Minibinder variants against a Nocardia DUF4873 domain-containing protein

The target was a DUF4873 domain-containing protein from Nocardia.

Target sequence: MRQPDADYLGPAVVVLGDREFAVRVRLRGHRQPIDGIYRWYGRVDPDSALDAAAGNRKQRVELRTTEGAANAILGDRDFWGRLRLVGHSAPPYRISTADDLDARMTR

Starting binder sequence: SIQELIDFLQELLKELRILLAKVEKYDKFDVKLIKYIKNMAEKGVKRFNGQPYVVFILGEIEKLEREKNETILRFAIEDVEEIIAYLKAQQ

Predicted complex (target, then binder):
């Protein structure tokens, strides 16, 4: 197991209006080849309180992790019931580049 | 059989990955390829008697066709990958 399946995997807080939900998330991102914009997306592990609060429509949220915070759209569910997150530009985590990963010696 | 379903999903995944590579290279969706992929999934629903994974994936491809959004495509690829991994674990 040498390649990570996610760019961030761990605890997060979803802020929806004045409510906060402690959850776990799996996030991935990529840089668009042509415009260079970083886009990120992911999923929230099933959480009954957040699921009920999100309902069946897209929600604007703030996603906070131990590494940062960013605005996102929360909505749609996958087959396993995980709510999806979509964001762009600065993600709520530190970006590892291919150069950083190839550099091995920095750690 | 489980292996037949895995083989079908792997073929579908291959086409979705080709579509993504084209989106990354040309910054646009190959509409003919999306329709081909949708047709594959529709035939899969019939072949596998409405199998829930195949029905779910068809729904994602239909959304992809309507919205032509790269993140939707990446979600679909991940879902197919996870379903294949789950099915392989059942063997």
């Amino acid at each position: 197991m040498r390649q990570p399946d996610a760019d961030y995997l761990g605890p997060a807080v979803v802020v929806l209006g004045d409510r906060e939900f402690a959850v776990r998330v799996r996030l991935r991102g990529h840089r668009q080849p042509i415009d260079g914009i970083y886009r990120w997306y992911g999923r929230v592990d099933p959480d009954s309180a957040l699921d009920a609060a999100a309902g069946n429509r897209k929600q604007r949220v703030e996603l906070r992790t131990t590494e940062g915070a960013a605005n996102a759209i929360l909505g749609d569910r996958d087959f396993w019931g995980r709510l999806r997150l979509v964001g762009h530009s600065a993600p709520p985590y530190r970006i590892s580049t291919a150069d950083d990963l190839d550099a091995r010696m920095t750690r | 059989s489980i292996q037949e379903l895995i083989d079908f999903l792997q073929e579908l995944l291959k086409e979705l990955r080709i579509l993504l590579a084209k989106v990354e290279k040309y910054d646009k969706f190959d509409v003919k390829l999306i329709k081909y992929i949708k047709n594959m999934a529709e035939k899969g629903v019939k072949r596998f008697n409405g199998q829930p994974y195949v029905v779910f994936i068809l729904g994602e491809i239909e959304k992809l066709e309507r919205e032509k959004n790269e993140t939707i495509l990446r979600f679909a690829i991940e879902d197919v990958e996870e379903i294949i991994a789950y099915l392989k674990a059942q063997q």

All structures and effects on binding described here were computed, not measured.

The first variant made the mutation E78K in helix 4 of the starting design, the initial baseline. The glutamate had formed salt bridges with target R28 and R43, and had packed against and hydrogen-bonded to target Y41. Predicted affinity was lower, and E78 stayed. The lysine lost these contacts and sat near target R26, suggesting that this arginine-rich patch suits an acid and repels a positive charge.

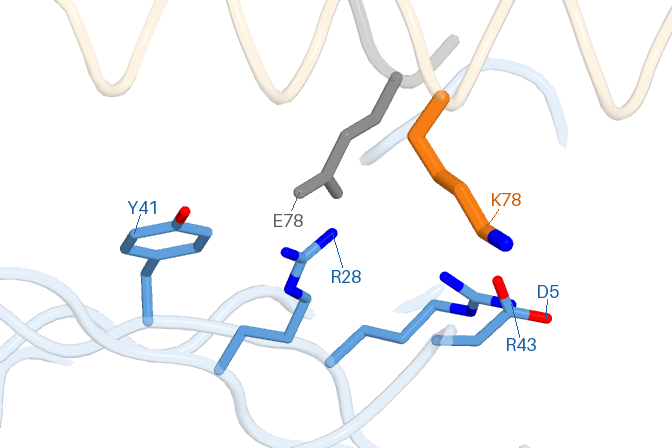
E78K with target D5, R28, Y41 and R43, showing the old side chain in gray, the new one in orange and target residues in blue. The close-ups each come from a single predicted structure, whose polar contacts are dashed; the text follows the consensus of the predictions, so the two can differ.

R74T, also in helix 4, replaced an arginine that lay against target H30 and Y41 and hydrogen-bonded to H30. The variant ranked lower than the baseline. Threonine touched only Y41, probably being too short to reach the histidine.

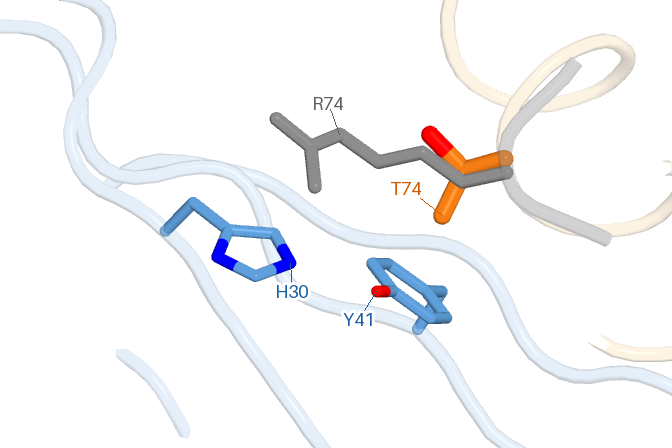
R74T beside target H30 and Y41.

In helix 3, P52W exchanged a proline resting on target F79 for tryptophan. The mutation was predicted to be harmful and was dropped. Tryptophan still met F79, and binder E78 gained packing against target R28, so the contacts do not explain the result.

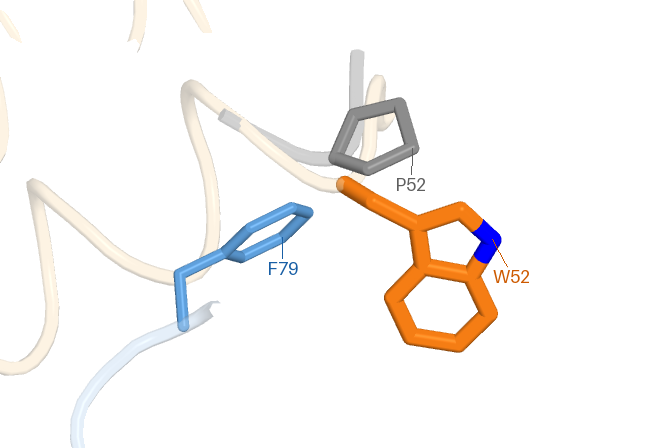
P52W beside target F79.

D27K/D79H replaced two binder aspartates. D27, in a loop, had touched target I34, while D79, in helix 4, had formed salt bridges with target R43 and R84 but sat close to target D78. The modelled interface improved, and the pair entered the baseline. K27 now touched target P33, and binder V23 and F29 settled against I34. H79 packed against target D78 and F79 and hydrogen-bonded to the F79 backbone. Relief of acid-to-acid repulsion may have outweighed the lost salt bridges, but neither mutation was tested alone.

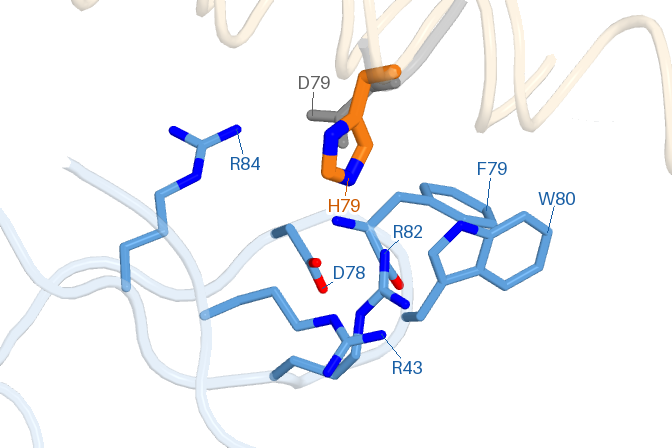
D79H among target R43, D78, F79, W80, R82 and R84.

E82I removed a helix 4 glutamate that paired with target R82, touched target W80 and lay near the like charge of target D78. It was predicted to be neutral, and the baseline kept E82. Isoleucine retained only the W80 contact. Nonpolar packing and reduced repulsion may have offset the missing salt bridge.

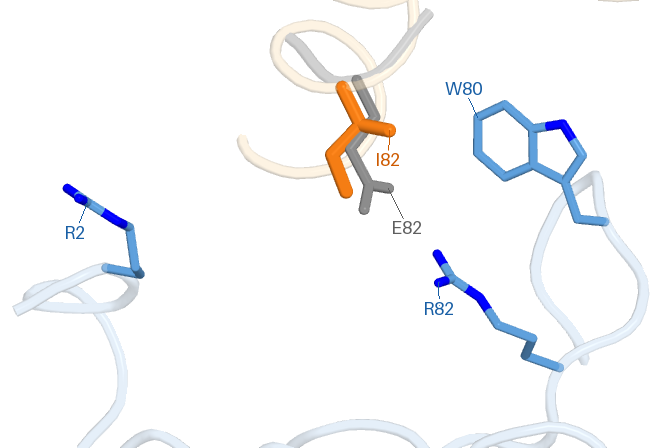
E82I with target R2, W80 and R82.

F56S/R74K altered both the helix 3 phenylalanine covering target D78 and F79 and the arginine lying on target H30 and Y41. Predicted affinity was far lower, and neither mutation was kept. Lysine preserved the arginine's contacts, whereas serine reached only F79, and binder H79 lost its D78 packing and its backbone hydrogen bond. Removing the aromatic ring seems the likelier cause, although this variant did not isolate it.

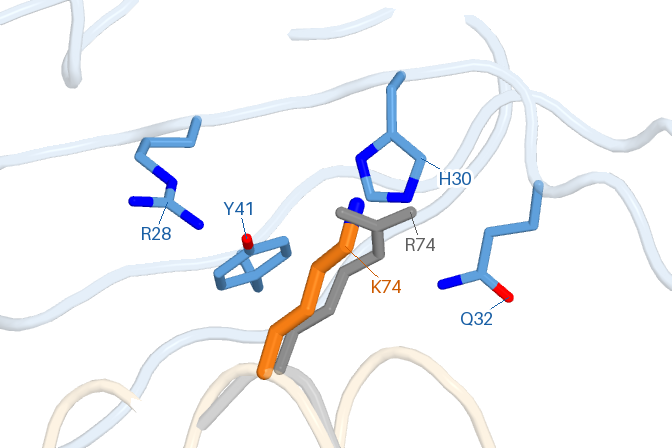
R74K with target R28, H30, Q32 and Y41.

K27H changed the binder's loop lysine, which leaned on target P33. The mutation was predicted to be beneficial and was carried forward. Histidine kept that contact, while binder Y53 reached target W80 and binder E70 hydrogen-bonded to the backbone of target I34. A compact ring may sit better against proline than a flexible, charged chain does.

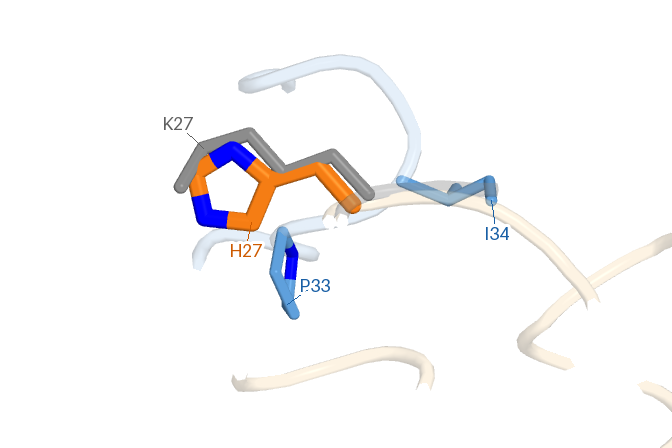
K27H next to target P33 and I34.

E82V put valine in place of the glutamate that paired with target R82 near target D78. The modelled interface deteriorated sharply, so E82 remained. Valine touched target W80 but could form no salt bridge, and the contacts recently gained by binder Y53 and E70 disappeared. It may be too small to compensate as isoleucine had, though the two were tried on different baselines.

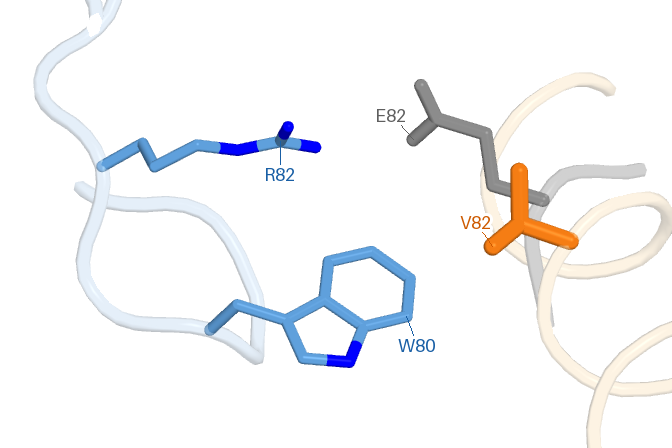
E82V next to target W80 and R82.

Y53E introduced an acid in helix 3, where tyrosine lay against target F79 and W80. The variant ranked about level with the baseline and was not adopted. Glutamate touched F79 alone, and binder H79 traded its F79 contacts for a hydrogen bond to target D78. The tyrosine ring thus appeared dispensable.

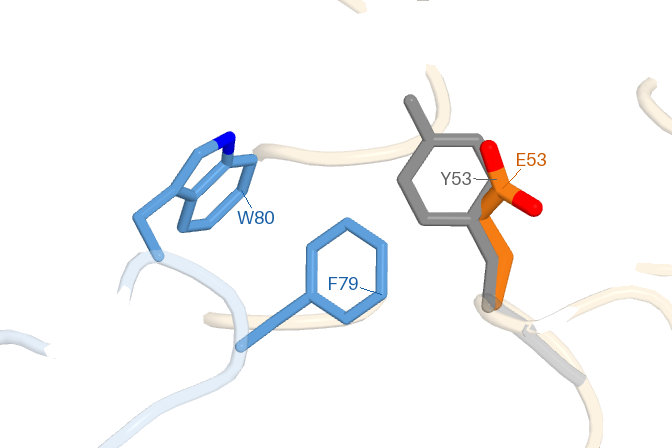
Y53E with target F79 and W80.

V23W enlarged a helix 1 valine that nestled against target I34. It was predicted to be strongly deleterious, and valine was retained. Tryptophan lay on target Q32 instead, while binder E24 came away from target P33 and binder F29 from I34. The bulky ring probably disturbed the fit around this target loop.

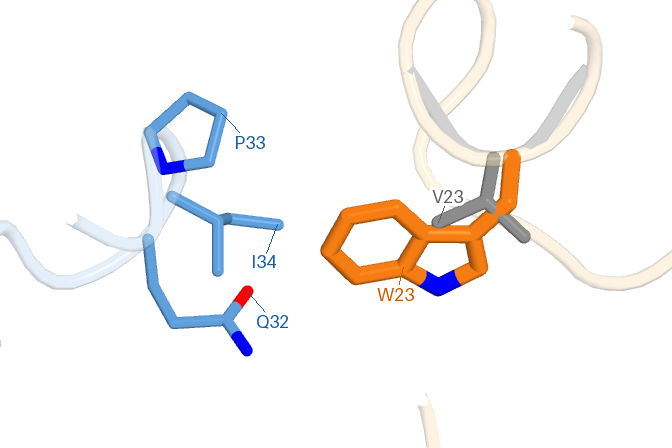
V23W with target Q32, P33 and I34.

Y53F removed just the hydroxyl from the binder tyrosine touching target F79 and W80. The change was predicted to be harmless but offered no gain, leaving Y53 in place. Phenylalanine made the same contacts, consistent with a hydroxyl that contributed little.

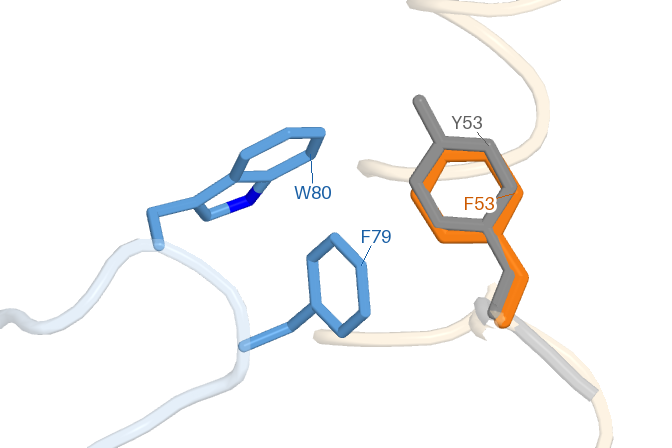
Y53F beside target F79 and W80.

H27W placed a larger ring in the binder loop, where histidine met target P33. Predicted affinity was lower, so H27 stayed. Tryptophan still touched P33, but binder E24 and E70 no longer did, and E70 lost its hydrogen bond to the target I34 backbone. The extra bulk may have displaced its neighbours.

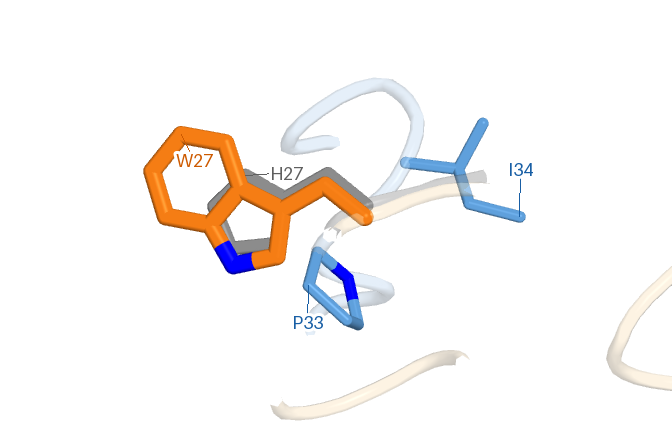
H27W beside target P33 and I34.

E24Y replaced a helix 1 glutamate that also rested on target P33. It was predicted to be helpful and joined the baseline. Tyrosine kept the P33 contact, plausibly benefiting from the way aromatic faces stack on proline. Elsewhere, binder E82 and I83 took over from Y53 against target W80, and binder E70 let go of target P33 and I34, so the effect may not have been purely local.

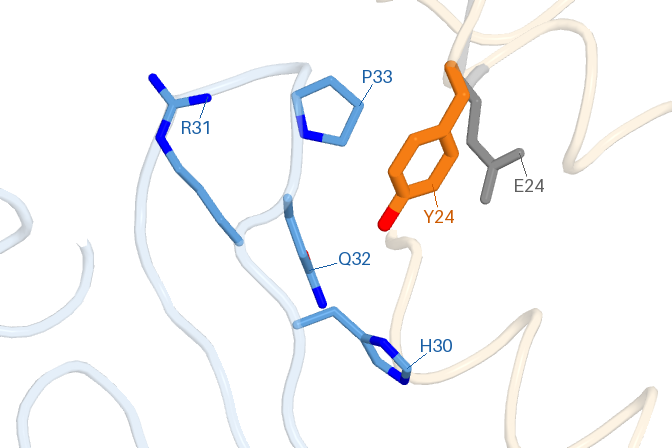
E24Y with target H30, R31, Q32 and P33.

E70D shortened a helix 4 glutamate that packed against target Q32. The variant ranked far lower and was set aside. Aspartate had the same charge and still touched Q32, so the contacts offer no clear reason for so large a drop.

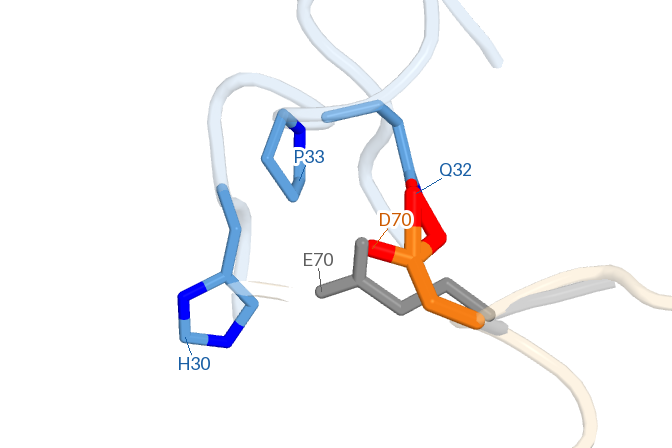
E70D with target H30, Q32 and P33.

E70D/E82M combined that shortening beside target Q32 with replacement of binder E82, which by then paired with target R43 and R82 and touched target W80. The modelled interface again deteriorated greatly, and the baseline stood. D70 still met Q32, and methionine kept only the W80 contact. Since E70D alone had caused a large predicted loss, the effect of methionine could not be separated.

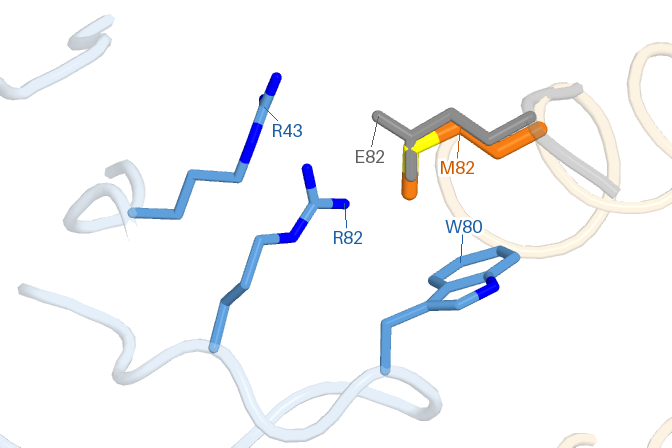
E82M with target R43, W80 and R82.

R74Y substituted an aromatic ring for the arginine on target H30 and Y41. The mutation was predicted to be deleterious and was not kept. Tyrosine preserved the packing but not the hydrogen bond to H30, and binder H79 lost its hold on target F79. Threonine had also lacked that bond, suggesting that the position favors a long, flexible hydrogen-bond donor.

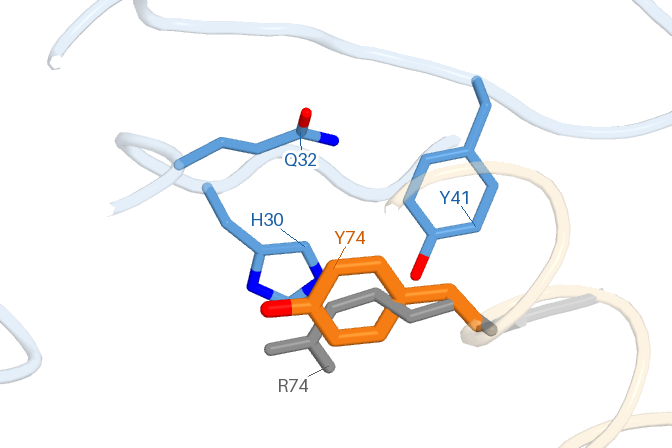
R74Y with target H30, Q32 and Y41.

I83Y changed a helix 4 isoleucine that contacted target W80. Predicted affinity was higher, and the variant became the baseline. Tyrosine spanned target F79 and W80, and binder Y86 also reached W80. Broader packing over this aromatic loop probably outweighed the loss of a salt bridge between binder K63 and target D76.

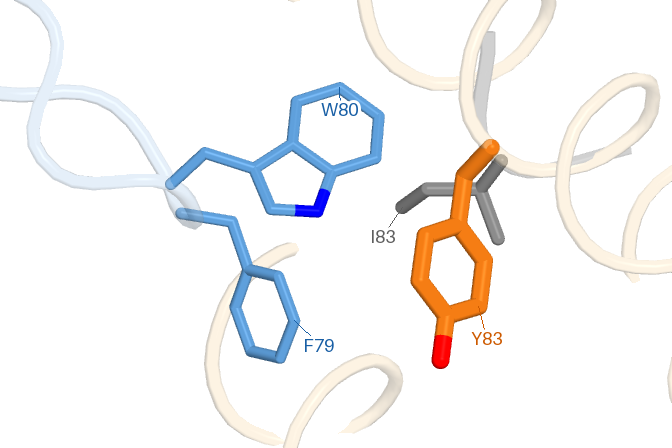
I83Y next to target F79 and W80.

The best design overall carried E24Y/D27H/D79H/I83Y and ranked far higher than the start, with a confidently predicted interface.

Final binder sequence: SIQELIDFLQELLKELRILLAKVYKYHKFDVKLIKYIKNMAEKGVKRFNGQPYVVFILGEIEKLEREKNETILRFAIEHVEEYIAYLKAQQ

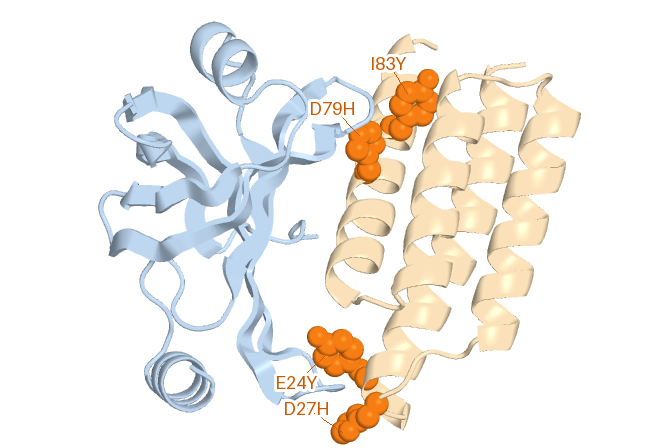
The final complex, with the target in pale blue, the binder in pale orange and side chains that differ from the start as orange spheres.

Taken together, the predictions favored a binder that laid helix 4 across the target's strands and packed against the loops on either side. On the strands, they favored an acid at binder position 78 facing target R26 and R28, arginine at 74 on target H30 and Y41, and glutamate rather than aspartate at 70 beside target Q32. Glutamate at binder position 82 paired with target R82, and only isoleucine matched it. Binder F75, on target Y41, G42, R84 and V86, and binder E60, paired with R84, were never varied.

Around target F79 and W80, the models favored rings on the binder: tyrosine at 83 and, judging only from paired mutations, histidine at 79 and phenylalanine at 56. Position 53 was tolerant. Around target P33 and I34, they favored binder tyrosine at 24, histidine at 27 and a small nonpolar residue at 23. They argued against tryptophan at binder positions 23, 27 and 52, a positive charge at 78, threonine or tyrosine at 74, and valine at 82.